Scientist: The surface this binder covers on its target, a DUF4242 domain-containing protein from Gammaproteobacteria, is a patch of loops flanked by helices and strands, mixing prolines and other nonpolar residues with acidic ones.

The target sequence is: MPMYVIEREVPGAHELTAEQLQEASRQSNAVRNELGSADLQWMHSYISEDKIYCVYIAKDTDIIQEHSRCLDIPISRVCRVGSVTNPTTGGA

The starting minibinder, 92 residues long, is: SRRKVDERAFKRDLLESLRERRPGASEEELRATVERRYRTNMLFQAGAAEKMDDAELLDAADRFARDHVRFFGDDYDEETARRIFRRALGVD

Backbone model:
Amino acid sequence: MPMYVIEREVPGAHELTAEQLQEASRQSNAVRNELGSADLQWMHSYISEDKIYCVYIAKDTDIIQEHSRCLDIPISRVCRVGSVTNPTTGGA
Amino acid sequence: SRRKVDERAFKRDLLESLRERRPGASEEELRATVERRYRTNMLFQAGAAEKMDDAELLDAADRFARDHVRFFGDDYDEETARRIFRRALGVD
Repeated sequence: MPMYVIEREVPGAHELTAEQLQEASRQSNAVRNELGSADLQWMHSYISEDKIYCVYIAKDTDIIQEHSRCLDIPISRVCRVGSVTNPTTGGA
Repeated sequence: SRRKVDERAFKRDLLESLRERRPGASEEELRATVERRYRTNMLFQAGAAEKMDDAELLDAADRFARDHVRFFGDDYDEETARRIFRRALGVD
């Protein structure tokens, strides 16, 4: 299944507490279970100052959109991942 | 300085807008949407708004409004969304 990175504009995201992030994560997991977790796998998210970057492996972008609609959290951009590189890609 | 998000204003204003834009929806459905949309707005929940000055809050309100109009389709027009988020953040 393809990998996607989605962007969410969340001004002040870096101020979210561990407890708030835990609750948001529980809600995200509940929606993934409703939609079919085999078709939408959440890898992790990066919480920056004003953006959240979520990394999914998903059947298509439609299930990603539906997941966010169920959560009532907007997506500002959806990017399909072509390649992943790291230091090992350059040899070692 | 701004200490709290105006939850009451947000929920009232959004409910009024949804009534106009979803005339076939039940009151129960509309109120559930309002509660969920308040709960999932991380700026409202993070306490980050309490640490922002007026210019930062205005920018945050307008960014949220734009993303919500784009993502949630007919739930708002841009002018209505800006008013709702600005009033919720105390920068109207």

How do they meet?

Colleague: Every structure and binding effect here is computed, not measured. The binder's second helix runs from target Asp72 to target Glu15, while its third covers target Glu9, Pro11 and Pro74. Each design is built from and compared with the incumbent, the best so far. Residues belong to the binder unless labelled as the target's.

Scientist: What happens with Thr40 to Ser and Arg70 to Lys?

Colleague: Predicted binding is about the same, so the incumbent stays. Serine keeps threonine's contact with target Ile73 and its hydrogen bond to the target's Leu71 backbone, but drops the bond to target Asp72. Phe71 gains a backbone hydrogen bond with target Arg69. Arg70 only grazed the target, so probably had little to lose.

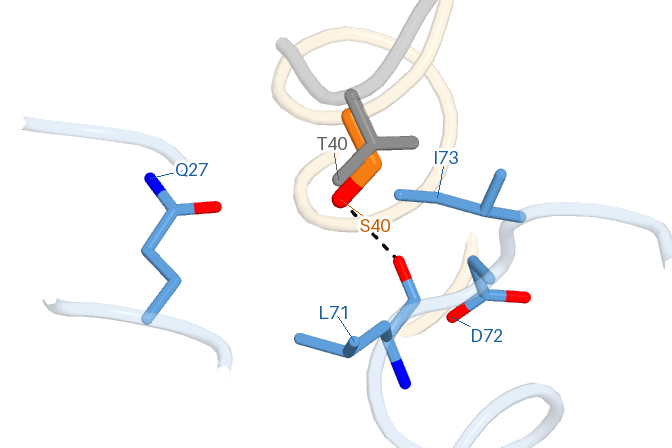
Thr40 to Ser, with the old side chain gray, the new one orange, and target Gln27, Leu71, Asp72 and Ile73 blue. Throughout, dashed lines are the polar contacts of just the one model drawn; the text follows the consensus of the predictions, so the two can differ.

Scientist: And Ala46 to Lys with Ala48 to Lys?

Colleague: This design is predicted to bind more weakly and cannot be placed reliably. In the incumbent, Ala48 rests against target Gly12 and Glu15, while Ala46 has no lasting contact. Lysine may be too long for position 48, despite the favorable charge nearby.

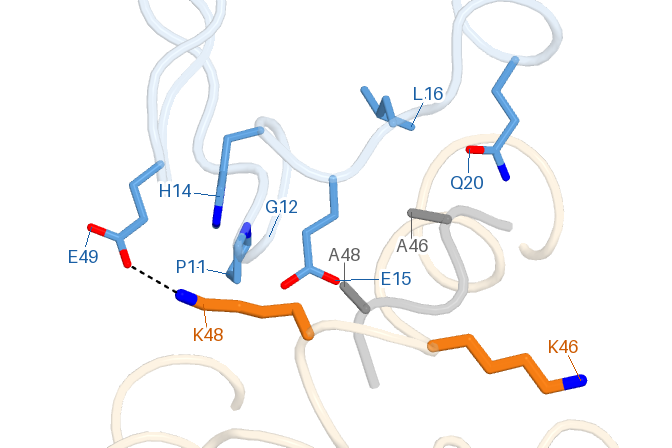
Ala48 to Lys and Ala46 to Lys, with target Pro11, Gly12 and Glu15.

Scientist: What about Gln45 to Val and Ala48 to Asp?

Colleague: Weaker binding is predicted, again without a dependable structure. Gln45 has no stable partner at this stage, so suspicion falls on aspartate, which would put a negative charge beside target Glu15.

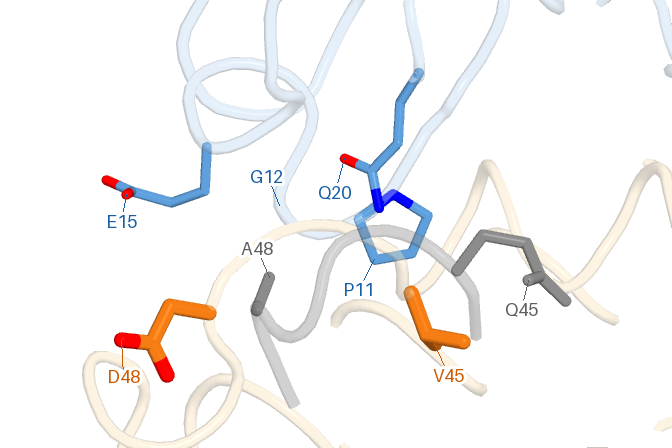
Ala48 to Asp and Gln45 to Val, with target Pro11, Gly12, Glu15 and Gln20.

Scientist: How do Arg36 to Ile and Arg39 to His fare?

Colleague: The design is expected to bind more weakly, and its placement is uncertain. Arg36, in the second helix, forms a salt bridge with target Asp72 that isoleucine cannot make. That seems the likelier cost, since Arg39 only brushes target Gln27.

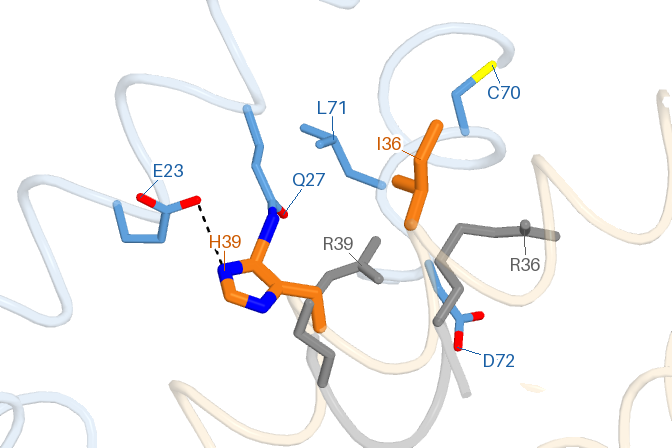
Arg36 to Ile and Arg39 to His, with target Gln27, Cys70 and Asp72.

Scientist: Take Thr40 to Asn with Asp67 to Val.

Colleague: That design is predicted to bind much more tightly and becomes the incumbent. Asn40 retains the contacts with target Leu71 and Ile73, exchanging a hydrogen bond to the target's Asp72 backbone for one to target Gln27. Arg39 also bonds to that glutamine, and Phe44 meets target Gln20. In the third helix, Val67 lies against target Glu9 and Pro74 as aspartate did, but presumably without repelling the glutamate. Either edit could supply the gain.

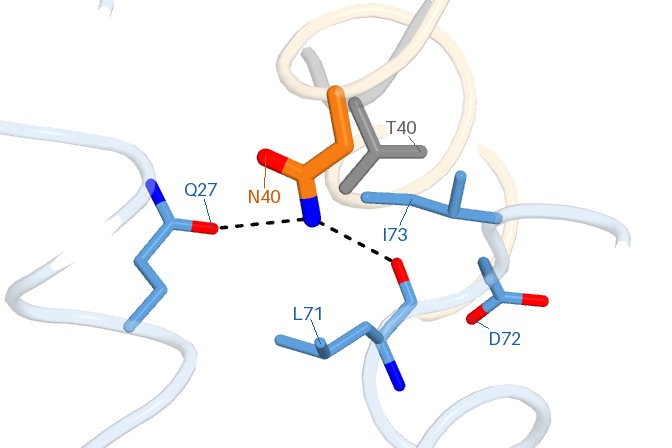
Thr40 to Asn, with target Gln27, Leu71, Asp72 and Ile73.

Scientist: What follows from Asn40 to Ala and Gln45 to Tyr?

Colleague: The prediction is weaker binding. Alanine touches target Asp72 and Ile73 but gives up asparagine's hydrogen bonds, and Arg39 loses its bond to target Gln27. Tyr45 keeps glutamine's contact with target Val10 and adds a bond to the target's Pro11 backbone, apparently without compensating.

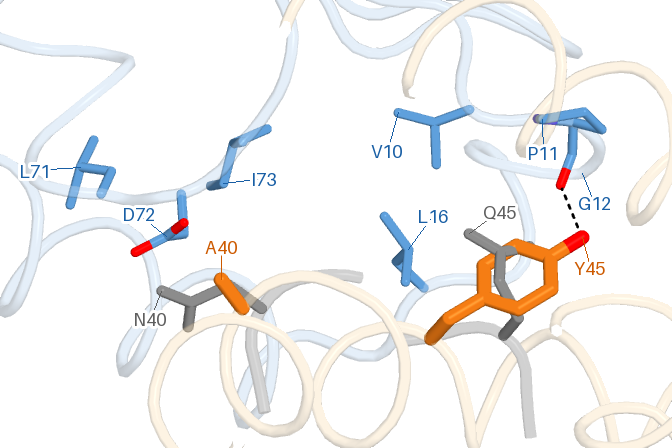
Asn40 to Ala and Gln45 to Tyr, with target Val10, Pro11, Leu71 and Ile73.

Scientist: And Arg36 to Lys with Asn41 to Arg?

Colleague: It is predicted to bind far more weakly, with no trustworthy arrangement. Arg36 and Asn41 hydrogen-bond to the target backbone at Cys70 and Asp72, respectively. Lysine keeps the charge but lacks arginine's branched tip, and arginine is much longer than asparagine, so both bonds may suffer.

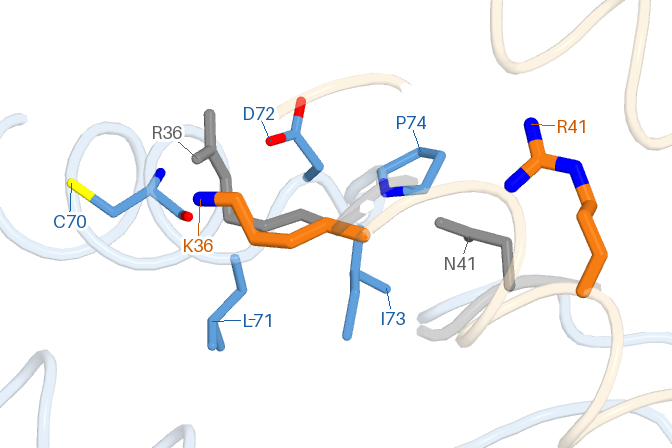
Arg36 to Lys and Asn41 to Arg, overlaid on the incumbent's pose, with target Cys70, Asp72 and Pro74.

Scientist: What do Ala60 to Val and Arg63 to Lys do?

Colleague: They weaken predicted binding greatly. Valine still touches target Pro11, but lysine holds none of Arg63's contacts, including salt bridges to target Glu9 and Asp50. Spanning those acids may require arginine's reach and broad charged group, though valine's bulk could also matter.

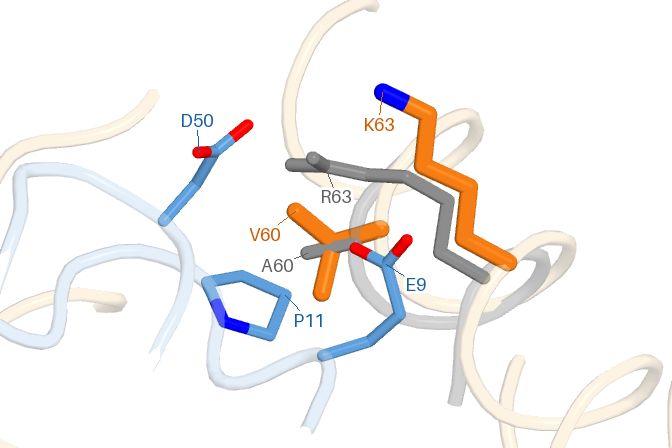
Arg63 to Lys and Ala60 to Val, with target Glu9, Pro11 and Asp50.

Scientist: How about Phe44 to Leu and Phe72 to Tyr?

Colleague: This design is modelled as binding more weakly. Leucine stays against target Leu16 and Gln20 but no longer reaches target Ala24. Tyr72, in a loop, gains hydrogen bonds to target Asp72 while losing target Ile73. The lost nonpolar packing may outweigh the new polar contacts.

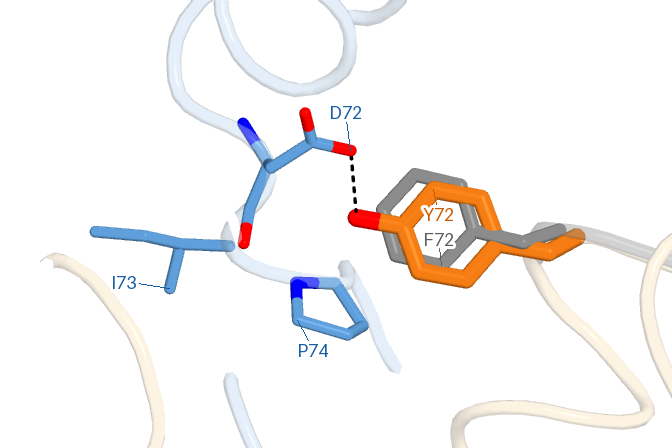
Phe72 to Tyr, with target Asp72, Ile73 and Pro74.

Scientist: Suppose the edits are Arg39 to Val and Arg63 to Lys.

Colleague: Much weaker binding is predicted. Valine cannot keep the hydrogen bond to target Gln27, and lysine only skims the acids that Arg63 bridges. Both designs carrying Lys63 fall sharply, which points toward that edit without isolating it.

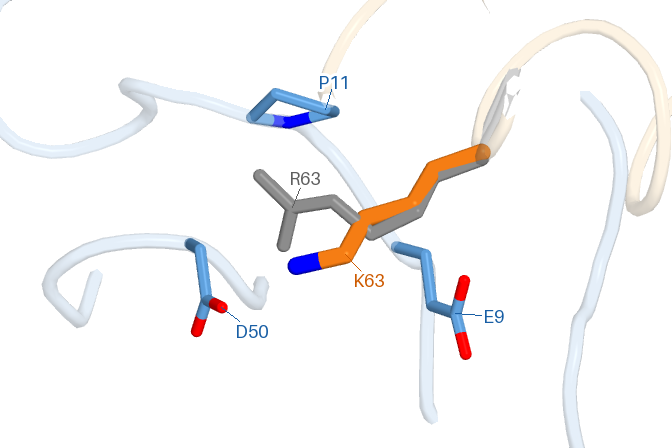
Arg63 to Lys, with target Glu9, Pro11 and Asp50.

Scientist: What of Leu43 to Gly and Phe64 to Met?

Colleague: The design is predicted to bind more tightly, and both edits carry forward. Position 43 still only grazes target Gln20, and methionine replaces phenylalanine against target Pro11. Phe44 shifts its packing from target Leu16 and Gln20 toward target Glu23. These contacts don't explain the gain.

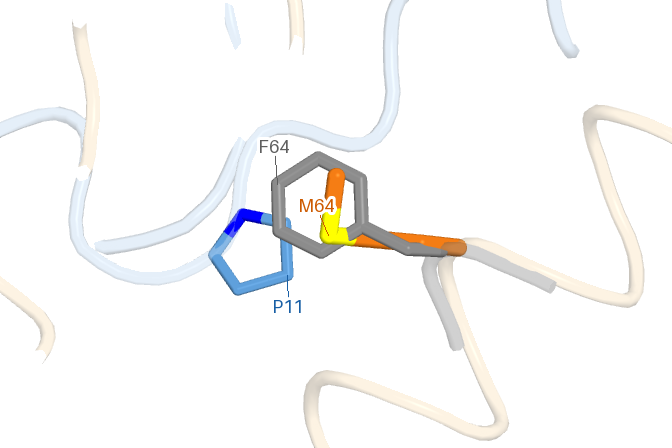
Phe64 to Met, with target Pro11.

Scientist: And Thr33 to Ser, Arg39 to His and Ala60 to Ile?

Colleague: Predicted binding is far weaker. Ser33 gains a hydrogen bond to target Asp72, but His39 loses the one to target Gln27, and Phe44 loses contacts with target Gln20, Glu23 and Ala24. Isoleucine remains against target Pro11, where its bulk might push the binder out of position.

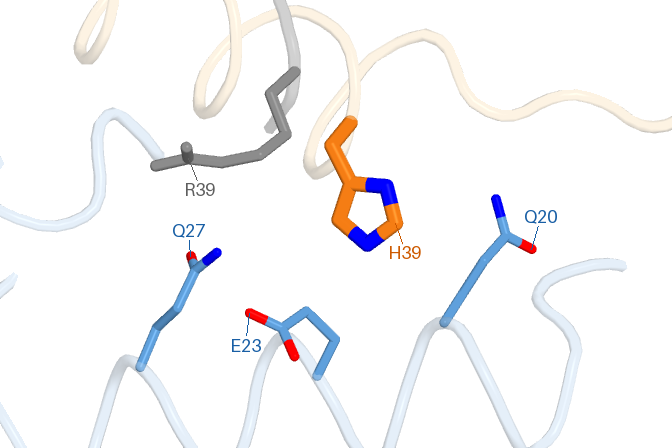
Arg39 to His, with target Gln20, Glu23 and Gln27.

Scientist: Consider Arg37 to Glu with Phe71 to Glu.

Colleague: That is predicted to bind much more weakly, and no reliable complex emerges. Arg37 pairs with target Asp72, which glutamate would probably repel. Phe71 lies across target Ser68, Arg69, Pro74 and Ile75, broad packing that a charged side chain is unlikely to replace.

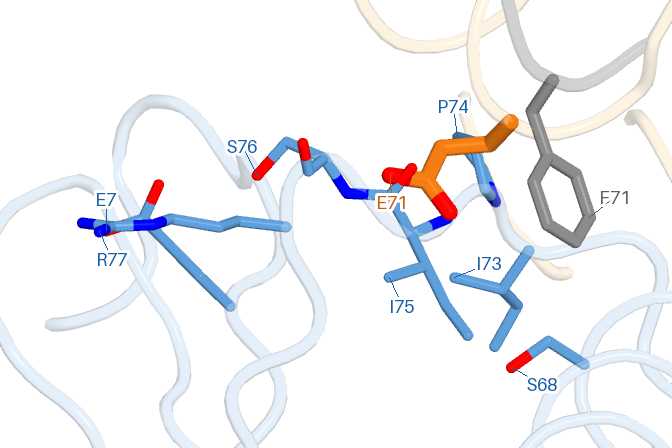
Phe71 to Glu, overlaid on the incumbent's pose, with target Ser68, Pro74 and Ile75.

Scientist: What comes of Phe44 to Gly, Gln45 to Tyr and Phe71 to Arg?

Colleague: Expected binding weakens sharply, and the new contacts are uncertain. The design removes the ring against target Glu23 and Ala24 and the ring beside target Pro74, plausibly costing much buried surface. Tyrosine's effect near target Val10 cannot be separated out.

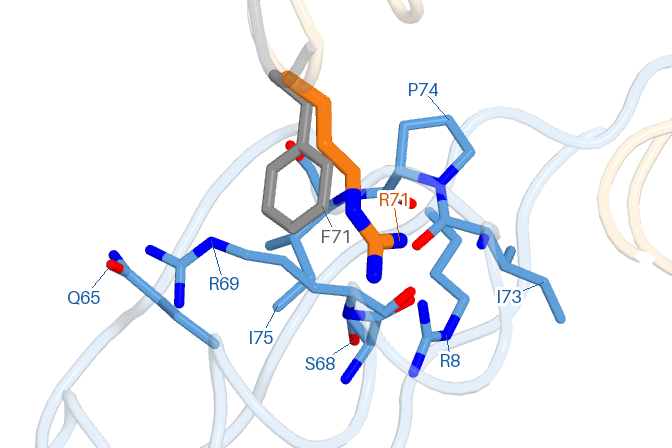
Phe71 to Arg, overlaid on the incumbent's pose, with target Ser68, Arg69, Pro74 and Ile75.

Scientist: And Phe44 to Leu, Ala48 to Pro and Phe72 to His?

Colleague: Far weaker binding is predicted, without a credible placement. Proline may distort the second helix where Ala48 meets target Gly12 and Glu15. Histidine is more polar than the phenylalanine covering target Ile73 and Pro74, and Leu44 offers less surface than the old ring. Any could contribute.

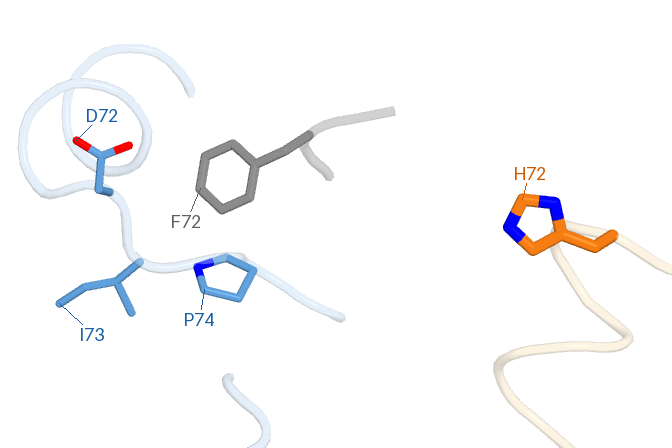
Phe72 to His, overlaid on the incumbent's pose, with target Asp72, Ile73 and Pro74.

Scientist: How do Asp6 to Asn, Met42 to Val and Val67 to Ala fare?

Colleague: Tighter binding is predicted, making this the incumbent. Positions 6 and 42 have no lasting target contact before or after, while alanine keeps valine's contacts with target Glu9 and Pro74. Phe44 returns from target Glu23 to target Leu16 and Gln20, Phe71 reaches target Gln65, and Arg39 loses its bond to target Gln27. Alanine might let the helix settle better, though the other edits could act indirectly.

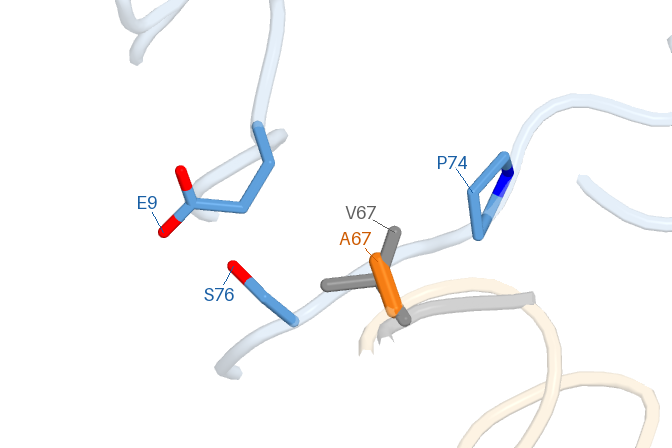
Val67 to Ala, with target Glu9, Pro74 and Ser76.

Scientist: What about Arg36 to Ile and Ala67 to Glu?

Colleague: The design is predicted to bind far more weakly. Isoleucine touches target Leu71 and Asp72 but forfeits the salt bridge and the bond to the target's Cys70 backbone. Glu67 gains a hydrogen bond to target Ser76, yet puts an acid back beside target Glu9. Both charge changes probably hurt.

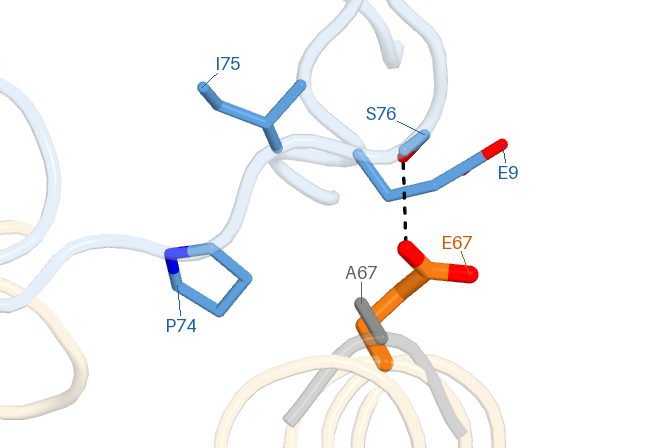
Ala67 to Glu, with target Glu9, Pro74, Ile75 and Ser76.

Scientist: Take Arg39 to Gln, Phe44 to Arg and Lys51 to Tyr.

Colleague: Predicted binding is essentially unchanged, so the incumbent stays. Position 39 had little contact to lose. Arg44 preserves packing against target Leu16 and Ala24, perhaps through its hydrocarbon stem. Tyr51 gives up the salt bridge to target Glu15, suggesting that bridge is dispensable, unless the edits offset each other.

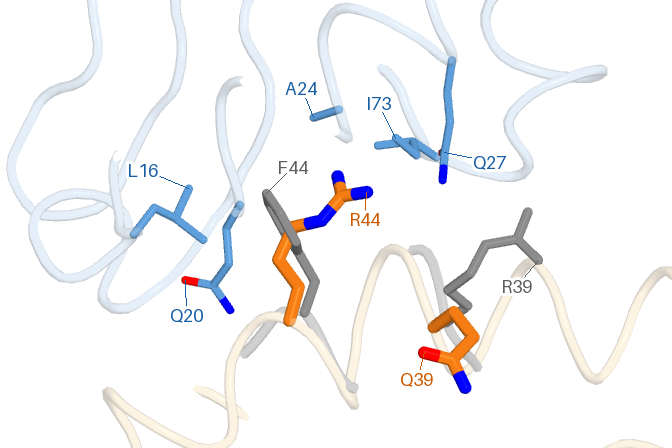
Phe44 to Arg and Arg39 to Gln, with target Leu16, Gln20, Ala24 and Gln27.

Scientist: And Lys51 to Arg, Ala60 to Leu and Arg63 to His?

Colleague: The prediction is much weaker binding. Arg51 keeps the bridge to target Glu15, but His63 merely rests against target Glu9, without arginine's salt bridges. Leu60 touches target Pro11 while Met52 loses it, and Ala48 leaves target Gly12 and Glu15, as if leucine wedged that loop away.

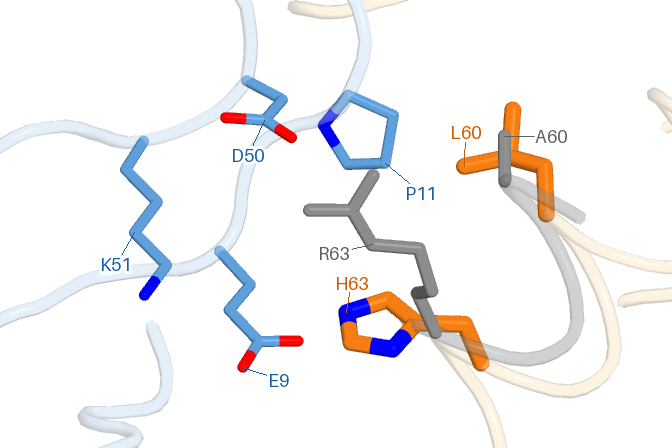
Arg63 to His and Ala60 to Leu, with target Glu9, Pro11 and Asp50.

Scientist: Which design is best overall?

Colleague: The incumbent, predicted to bind far more tightly than the start, with a confidently modelled interface. It carries Asp6 to Asn, Thr40 to Asn, Met42 to Val, Leu43 to Gly, Phe64 to Met and Asp67 to Ala.

Its sequence is: SRRKVNERAFKRDLLESLRERRPGASEEELRATVERRYRNNVGFQAGAAEKMDDAELLDAADRMARAHVRFFGDDYDEETARRIFRRALGVD

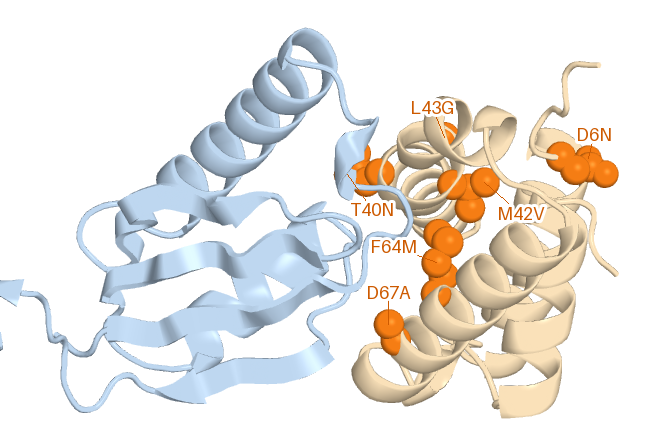
The final complex, with the target pale blue, the binder pale orange, and side chains that differ from the start as orange spheres.

Scientist: So what does this target want from a binder?

Colleague: The edits came in groups, so each preference is an inference. The predictions favor arginines at 36 and 37 against target Asp72, and at 63 between target Glu9 and Asp50. They favor asparagines at 40 and 41 bonding to the target backbone, and phenylalanines at 71 and 72 around target Pro74. Alanine suits 48 and 60, position 67 prefers something small and uncharged, and 44 accepts phenylalanine or arginine reaching target Ala24.

They argue against acids at 67, larger residues at 48 or 60, and replacing Arg36 or Arg63, even with lysine.